Mutating an antibody Fv against Enterocin A Immunity

The target is Enterocin A Immunity from Ligilactobacillus: MSDKQELVLALERFDKACQNDYVNDTVNKTAVSLKKNENAAQEAKWAYQRLNQTMLAEHLKLDDEAKTALATIKKIAESDGALGGLNTFNATNVW

The starting Fv, numbered sequentially along each chain, is: VH: EVQLVQSGAEVKKPGASVKVSCKASGYTFTEYLMHWVRQAPGQGLEWIGGIDPESGETYYRRKFQGRVTMTADTSTSTVYMELSSLRSEDTAVYYCARLLGYVPDNEKDGDYWGQGTLVTVSS VL: DVQVTQSPSSLSASVGDRVTITCRSSQSDYRNRIFITYSWYLHKPGKAPQLLIYDASTRASGVPDRFSGSGSGTDFTLTISSLQPEDFATYYCLQQYEMKGTFGQGTKVEIK

Co-folded model of the target and the binder:
């Protein structure tokens, strides 16, 4: 599964596990941005930062599903070099 | 070019199992889910499940949970679907397909379908 | 599992008619509806399904302009603005959510 698809799944799982409106808002905004942005690591960094802020402000206690999903979001956020194939994902031009 | 080539037709008796293969070429096998879809005679398309070839994680429609097993062999770029405890209503053409997901690429994320595998279950 | 209902199940129309087909999901309380996607397929006997529309409204490559998709919430629509003789086929919508797919039951379009 591509990094963008993996991020989508992790966001969906985190949102479902947390059942928190501010988490849902961050997840929805990231999902919309991902349809237009080819850089999954940048989107994951933005989402991870906002989700950490939300967890603190809302005093969230994460279950195991939420922790696993958040770990995936973090992994993608930290994978800048692993996204070196962004142009190959978006090689939509006539070759 | 993307190609999905399936194994040949099968004839089975009720209670048996069938294992259909789908060999992929022309793209990075581990980057896309592989889906399985069937069509029984006179019926519509029915989604069975899918697999992430990279992780081996599977997603099954509840109707098939417990009877279907999907696996992937990254060394041969091949996905397998095994359906057990066959019944006559499992008679169908079975397709593997690489379907577009939530975040499609404009040109490389197009839909690709195998040629289909007829599985006939008869007493 | 979610059920997806297409309407109508079949129709007869003349060349040049405007045809509308709808899909509706049985589930309306999705937590994160942004991740629901709809696709539309054309299926003729003896051929694999052909993608027409993905992501609710985006035409697949090579698909004529007469095909358009739209939708909001749980209801999604395929429109054929001017039916052509080659458009007789069975049409399916596909909903994808949580990595699982659900096809509608199909709409058979017959041209008189």

Every structure and binding effect described here is predicted by computation, not measured.

What follows from heavy-chain N106S + light-chain I34G + light-chain F35L? Asn106 has no steady target contact, Ile34 rests against target Asn28, Ala31 and Val32, and Phe35 against target Val8, Glu12, Val27 and Ala31. The variant ranks far worse than the starting design, which remains the incumbent. No reliable binding arrangement emerges. Shrinking two neighboring hydrophobic side chains may remove too much packing, but no single mutation can be blamed.

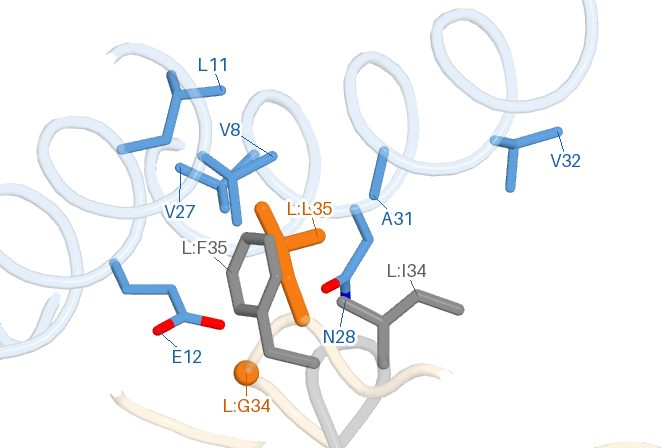
Light-chain I34G + F35L near target Val8, Glu12, Ala31 and Val32, with old side chains gray, new ones orange and target residues blue. Each close-up shows one of several predicted models, with close polar atoms joined by dashes; a bond that most other predictions lack is treated as absent in the text.

How does heavy-chain Y102L fare? The tyrosine touches target Val8, Ala31 and Lys35 and hydrogen-bonds to the Ala31 backbone. Predicted affinity falls. Leucine keeps Val8 and Lys35 but loses Ala31, while light-chain Asn32 trades its bond to target Glu12 for one to Asn24. Whether the local loss or the wider rearrangement matters is unclear.

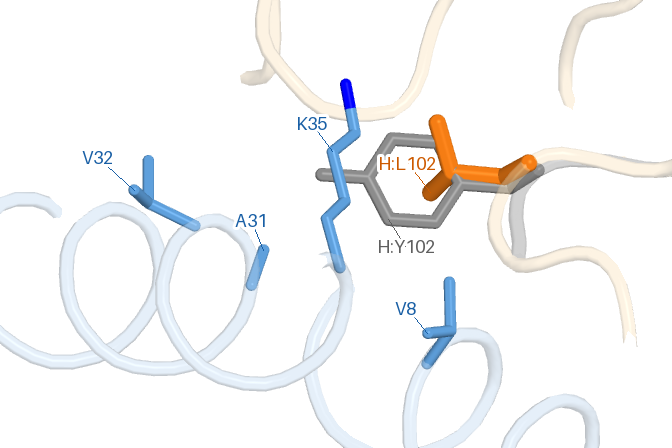
Heavy-chain Y102L beside target Val8, Ala31 and Lys35.

What about heavy-chain Y102W + light-chain R31K + light-chain E98L? Tyr102 sits as before. Arg31 forms salt bridges with target Asp15 and Asp21 and contacts Gln19, Asn20 and Asn24, while Glu98 pairs with target Lys16 and lies against the like-charged Glu12. The ranking is about unchanged, and the incumbent stays. Tryptophan retains the packing without the hydrogen bond, lysine only grazes Gln19, and leucine rests on Glu12, which gains a bond to light-chain Tyr97. Relief of charge repulsion may offset the lost polar contacts.

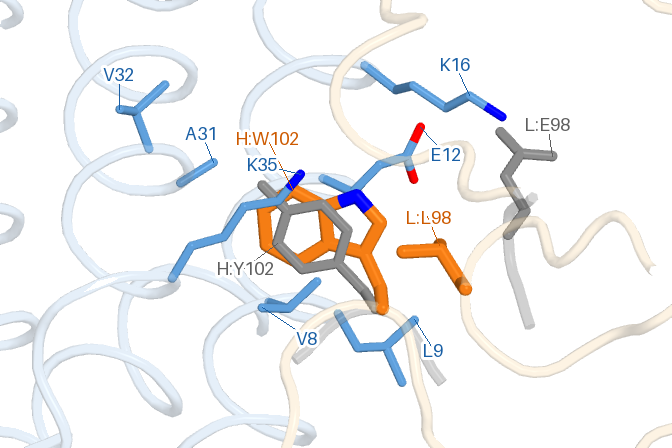
Heavy-chain Y102W + light-chain E98L with target Val8, Glu12, Lys16 and Lys35.

What does light-chain R31H do alone, replacing the arginine that bridges target Asp15 and Asp21? The calculation disfavors it. The complex cannot be modelled with confidence, but a shorter, mostly uncharged histidine would plausibly serve those carboxylates poorly.

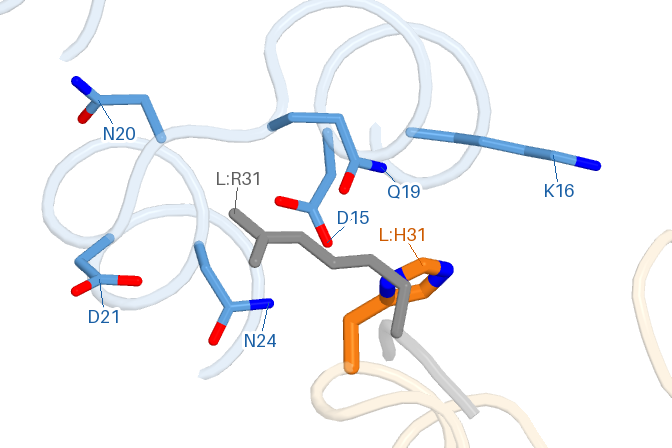
Light-chain R31H near target Asp15, Gln19, Asp21 and Asn24.

Where does light-chain E98D rank, shortening the acid that meets target Glu12 and Lys16? It comes out about level and is not kept. Aspartate loses the Lys16 salt bridge, yet retains both the backbone hydrogen bond to Glu12 and the closeness to its charge. That salt bridge therefore seems to contribute little.

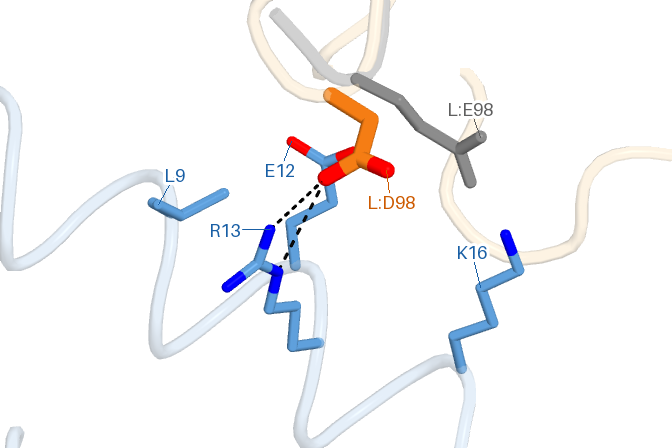
Light-chain E98D beside target Glu12 and Lys16.

What is the effect of heavy-chain E31D, where the glutamate bonds backbone to backbone with target Ser2? Predicted affinity holds roughly steady, leaving the incumbent in place. Aspartate makes the same bond, presumably because a main-chain contact depends little on side-chain length.

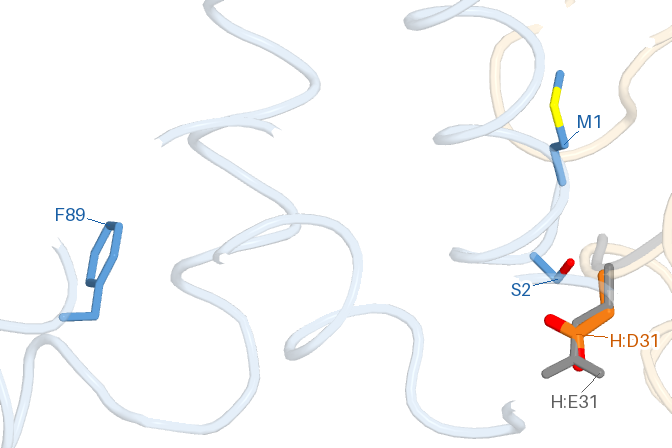
Heavy-chain E31D with target Met1, Ser2 and Phe89.

How does heavy-chain E31N + heavy-chain P104L + light-chain R33P compare? Glu31 has that bond to target Ser2, while neither Pro104 nor Arg33 consistently touches the target. The modelled interface improves, and this variant becomes the incumbent. Asn31 keeps the bond, Leu104 makes no steady contact, and Pro33 brushes target Asn28. Light-chain Arg31 and Asn32 gain hydrogen bonds to Asn28, and heavy-chain Asn106 gains one to target Glu38, although some contacts with target Val8, Asn20 and Ala31 disappear. Proline may shape the light-chain loop favorably, but the mutations' contributions cannot be separated.

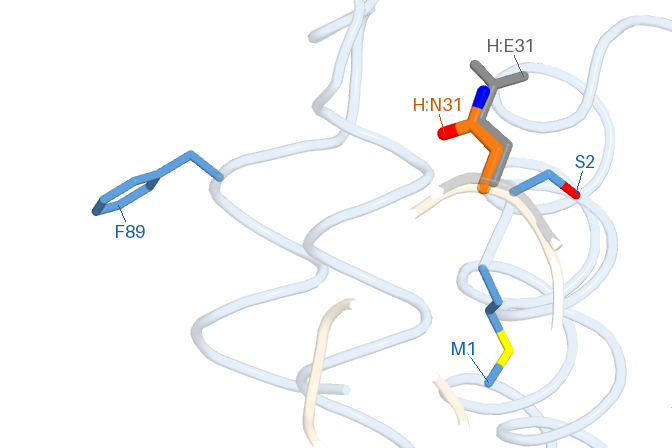
Heavy-chain E31N with target Met1, Ser2 and Phe89.

What happens with light-chain F35P? In the new incumbent, the ring lies against target Val8, Leu11, Glu12 and Ala31. Predicted affinity falls sharply, and the antibody finds no dependable placement. Proline probably cannot cover this patch, and it may also distort the loop backbone.

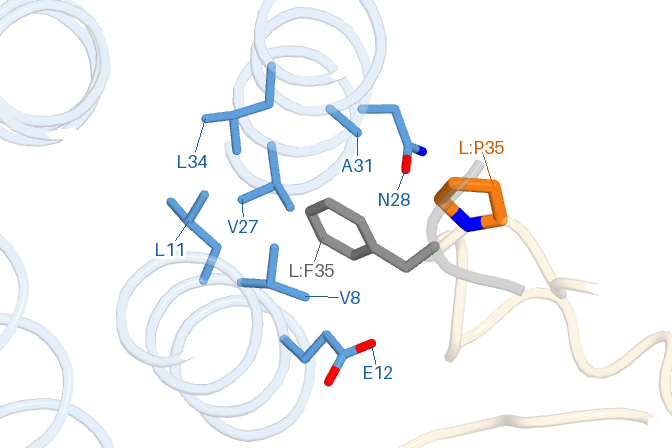
Light-chain F35P laid onto the earlier design's pose, near target Val8, Leu11, Glu12 and Ala31.

And light-chain F35L, replacing the same ring on the same patch? It ranks better and is carried forward. Leucine contacts target Val8, Glu12 and Ala31, while heavy-chain Tyr102 regains packing against Ala31 and light-chain Met99 against target Met1. A smaller hydrophobe may let its neighbors settle closer. The first variant's poor showing thus probably reflects its other mutations or its different background.

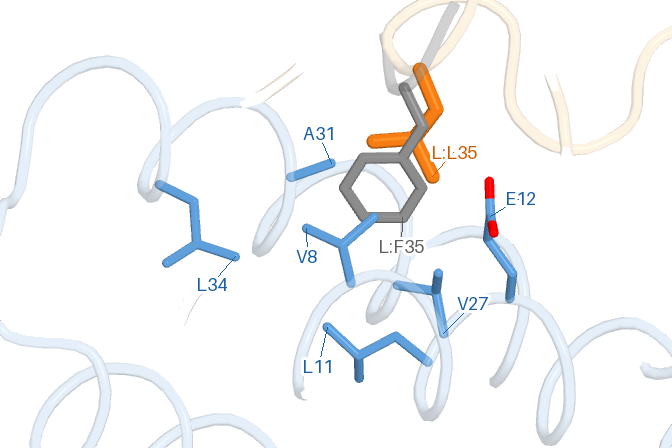
Light-chain F35L beside target Val8, Leu11, Glu12 and Ala31.

What comes of heavy-chain N31T + heavy-chain Y102D + light-chain R31Q? Asn31 bonds to target Ser2, Tyr102 covers target Val8, Ala31 and Lys35, and Arg31 now engages target Asp15, Gln19, Asn24 and Asn28. The calculation strongly disfavors the variant and yields no trustworthy complex. Glutamine cannot form the Asp15 salt bridge, and aspartate would bring charge to a partly nonpolar surface; either could contribute.

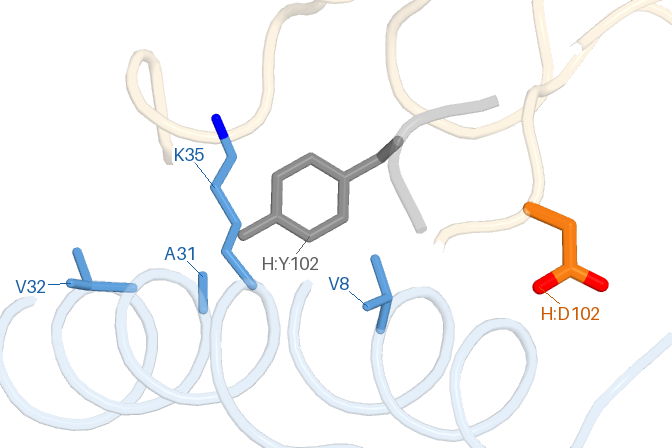
Heavy-chain Y102D laid onto the earlier design's pose, near target Val8, Ala31 and Lys35.

How does light-chain R31E + N32I + D55E turn out? Arg31 pairs with target Asp15, Asn32 hydrogen-bonds to target Asp15 and Asn28, and Asp55 pairs with target Lys35. This variant ranks far worse, with its binding geometry unresolved. A likely cause is placing an acid near Asp15 while removing the adjacent hydrogen bonds, though the effects are entangled.

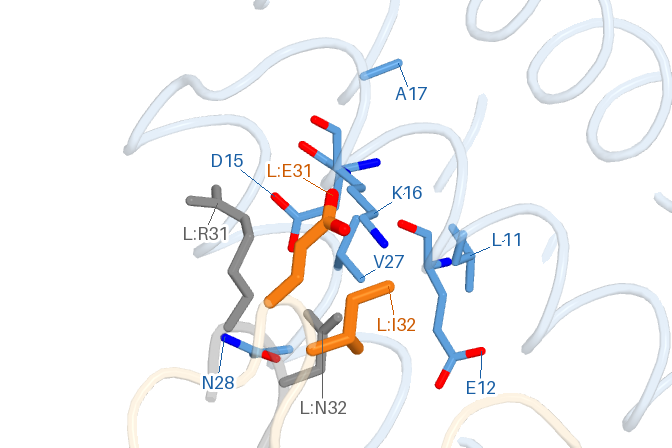
Light-chain R31E + N32I laid onto the earlier design's pose, near target Glu12, Asp15 and Asn28.

What does light-chain N32R make of the asparagine's site between target Asp15 and Asn28? The modelled interface deteriorates greatly. Arginine forms a salt bridge with Asp15, bonds to Asn28 and touches target Glu12 and Val27. Elsewhere, however, heavy-chain Glu54 loses its bond to target Met1, and heavy-chain Tyr102 lets go of target Ala31. The bulkier residue may shift the antibody, although the contacts alone do not explain so large a drop.

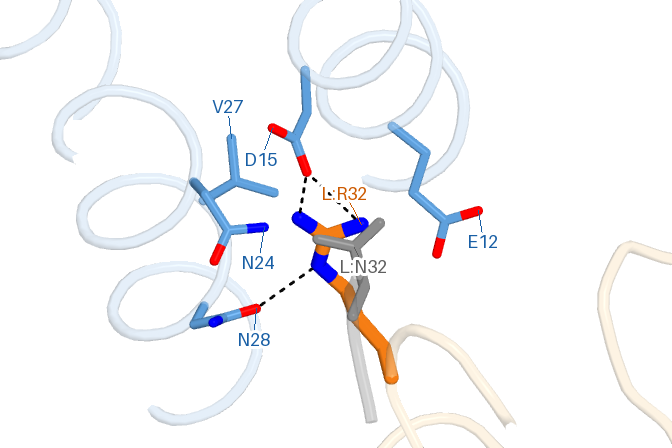
Light-chain N32R among target Glu12, Asp15, Val27 and Asn28.

Where does heavy-chain Y102P land, replacing the ring that meets target Val8, Ala31 and Lys35? Predicted affinity rises, making it the incumbent. Proline itself only skims Val8 and Lys35. However, heavy-chain Val103 and light-chain Ile34 gain contacts with Lys35, and heavy-chain Asp105 leaves the like-charged target Glu38 and bonds to target Ser2. Since leucine ranks worse here in an earlier background, the benefit probably comes from proline's backbone constraint more than from removing the ring.

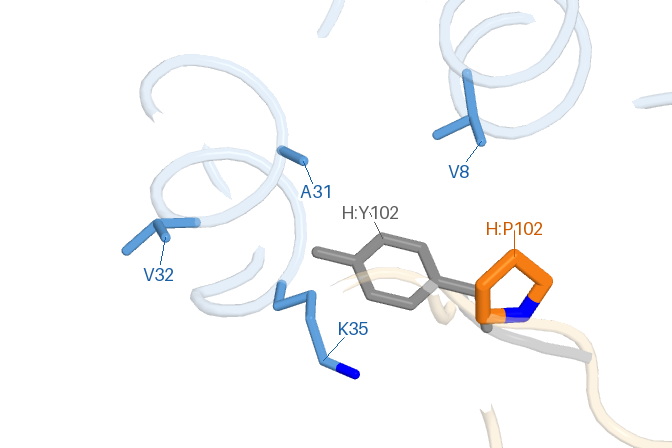
Heavy-chain Y102P beside target Val8, Ala31 and Lys35.

How does light-chain R31K perform by itself? The arginine forms a salt bridge with target Asp15, a hydrogen bond to Gln19, and backbone bonds to Asn24 and Asn28. The variant ranks worse. Lysine keeps the backbone bonds and leans on target Asp15 and Lys16, but loses the salt bridge and the Gln19 bond. Arginine's reach and branched head appear to matter beyond charge; in the earlier combination, the other mutations may have masked this cost.

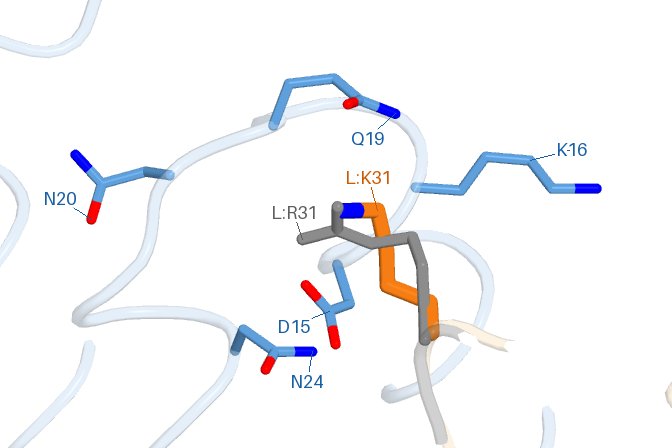
Light-chain R31K near target Asp15, Lys16, Gln19 and Asn24.

What results from light-chain N32D, at the amide that bonds to target Asp15 and Asn28? Predicted affinity falls steeply, and no convincing complex is found. Aspartate has nearly the same shape, but its side chain lacks a hydrogen-bond donor and probably repels Asp15.

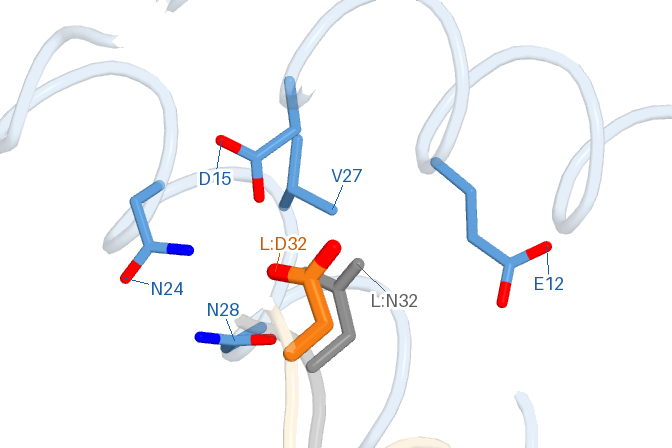
Light-chain N32D laid onto the earlier design's pose, near target Glu12, Asp15 and Asn28.

The best design carries heavy-chain E31N + Y102P + P104L and light-chain R33P + F35L. It ranks far better than the start, and its interface is confidently modelled: VH: EVQLVQSGAEVKKPGASVKVSCKASGYTFTNYLMHWVRQAPGQGLEWIGGIDPESGETYYRRKFQGRVTMTADTSTSTVYMELSSLRSEDTAVYYCARLLGPVLDNEKDGDYWGQGTLVTVSS VL: DVQVTQSPSSLSASVGDRVTITCRSSQSDYRNPILITYSWYLHKPGKAPQLLIYDASTRASGVPDRFSGSGSGTDFTLTISSLQPEDFATYYCLQQYEMKGTFGQGTKVEIK

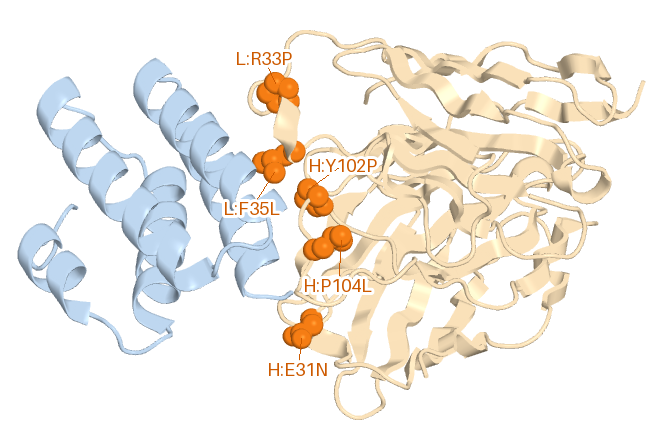
The final complex, with the target pale blue, the binder pale orange and side chains that differ from the start as orange spheres.

The predictions favor a binder that meets target Asp15, Gln19 and Asn28 with well-placed hydrogen-bond donors: arginine at light-chain position 31 and asparagine at 32. They favor hydrophobic cover along the target's helices, with light-chain Leu35 on target Val8, Glu12 and Ala31, light-chain Ile34 on target Ala31, Val32 and Lys35, and heavy-chain Val103 reaching target Lys4, Val8 and Leu34. Proline suits heavy-chain position 102, apparently by positioning its neighbors.

In the model, heavy-chain Thr30, Asn31, Leu33, Asp52 and Glu54 hold the target's N-terminus, while heavy-chain Glu57 and light-chain Asp55 pair with target Arg13 and Lys35 respectively, though most of these positions are not tested singly. Heavy-chain position 31 and light-chain position 98 tolerate some change. The calculation argues against replacing light-chain Arg31, even with lysine, against an acid or a bulky arginine at light-chain position 32, and against proline at light-chain position 35.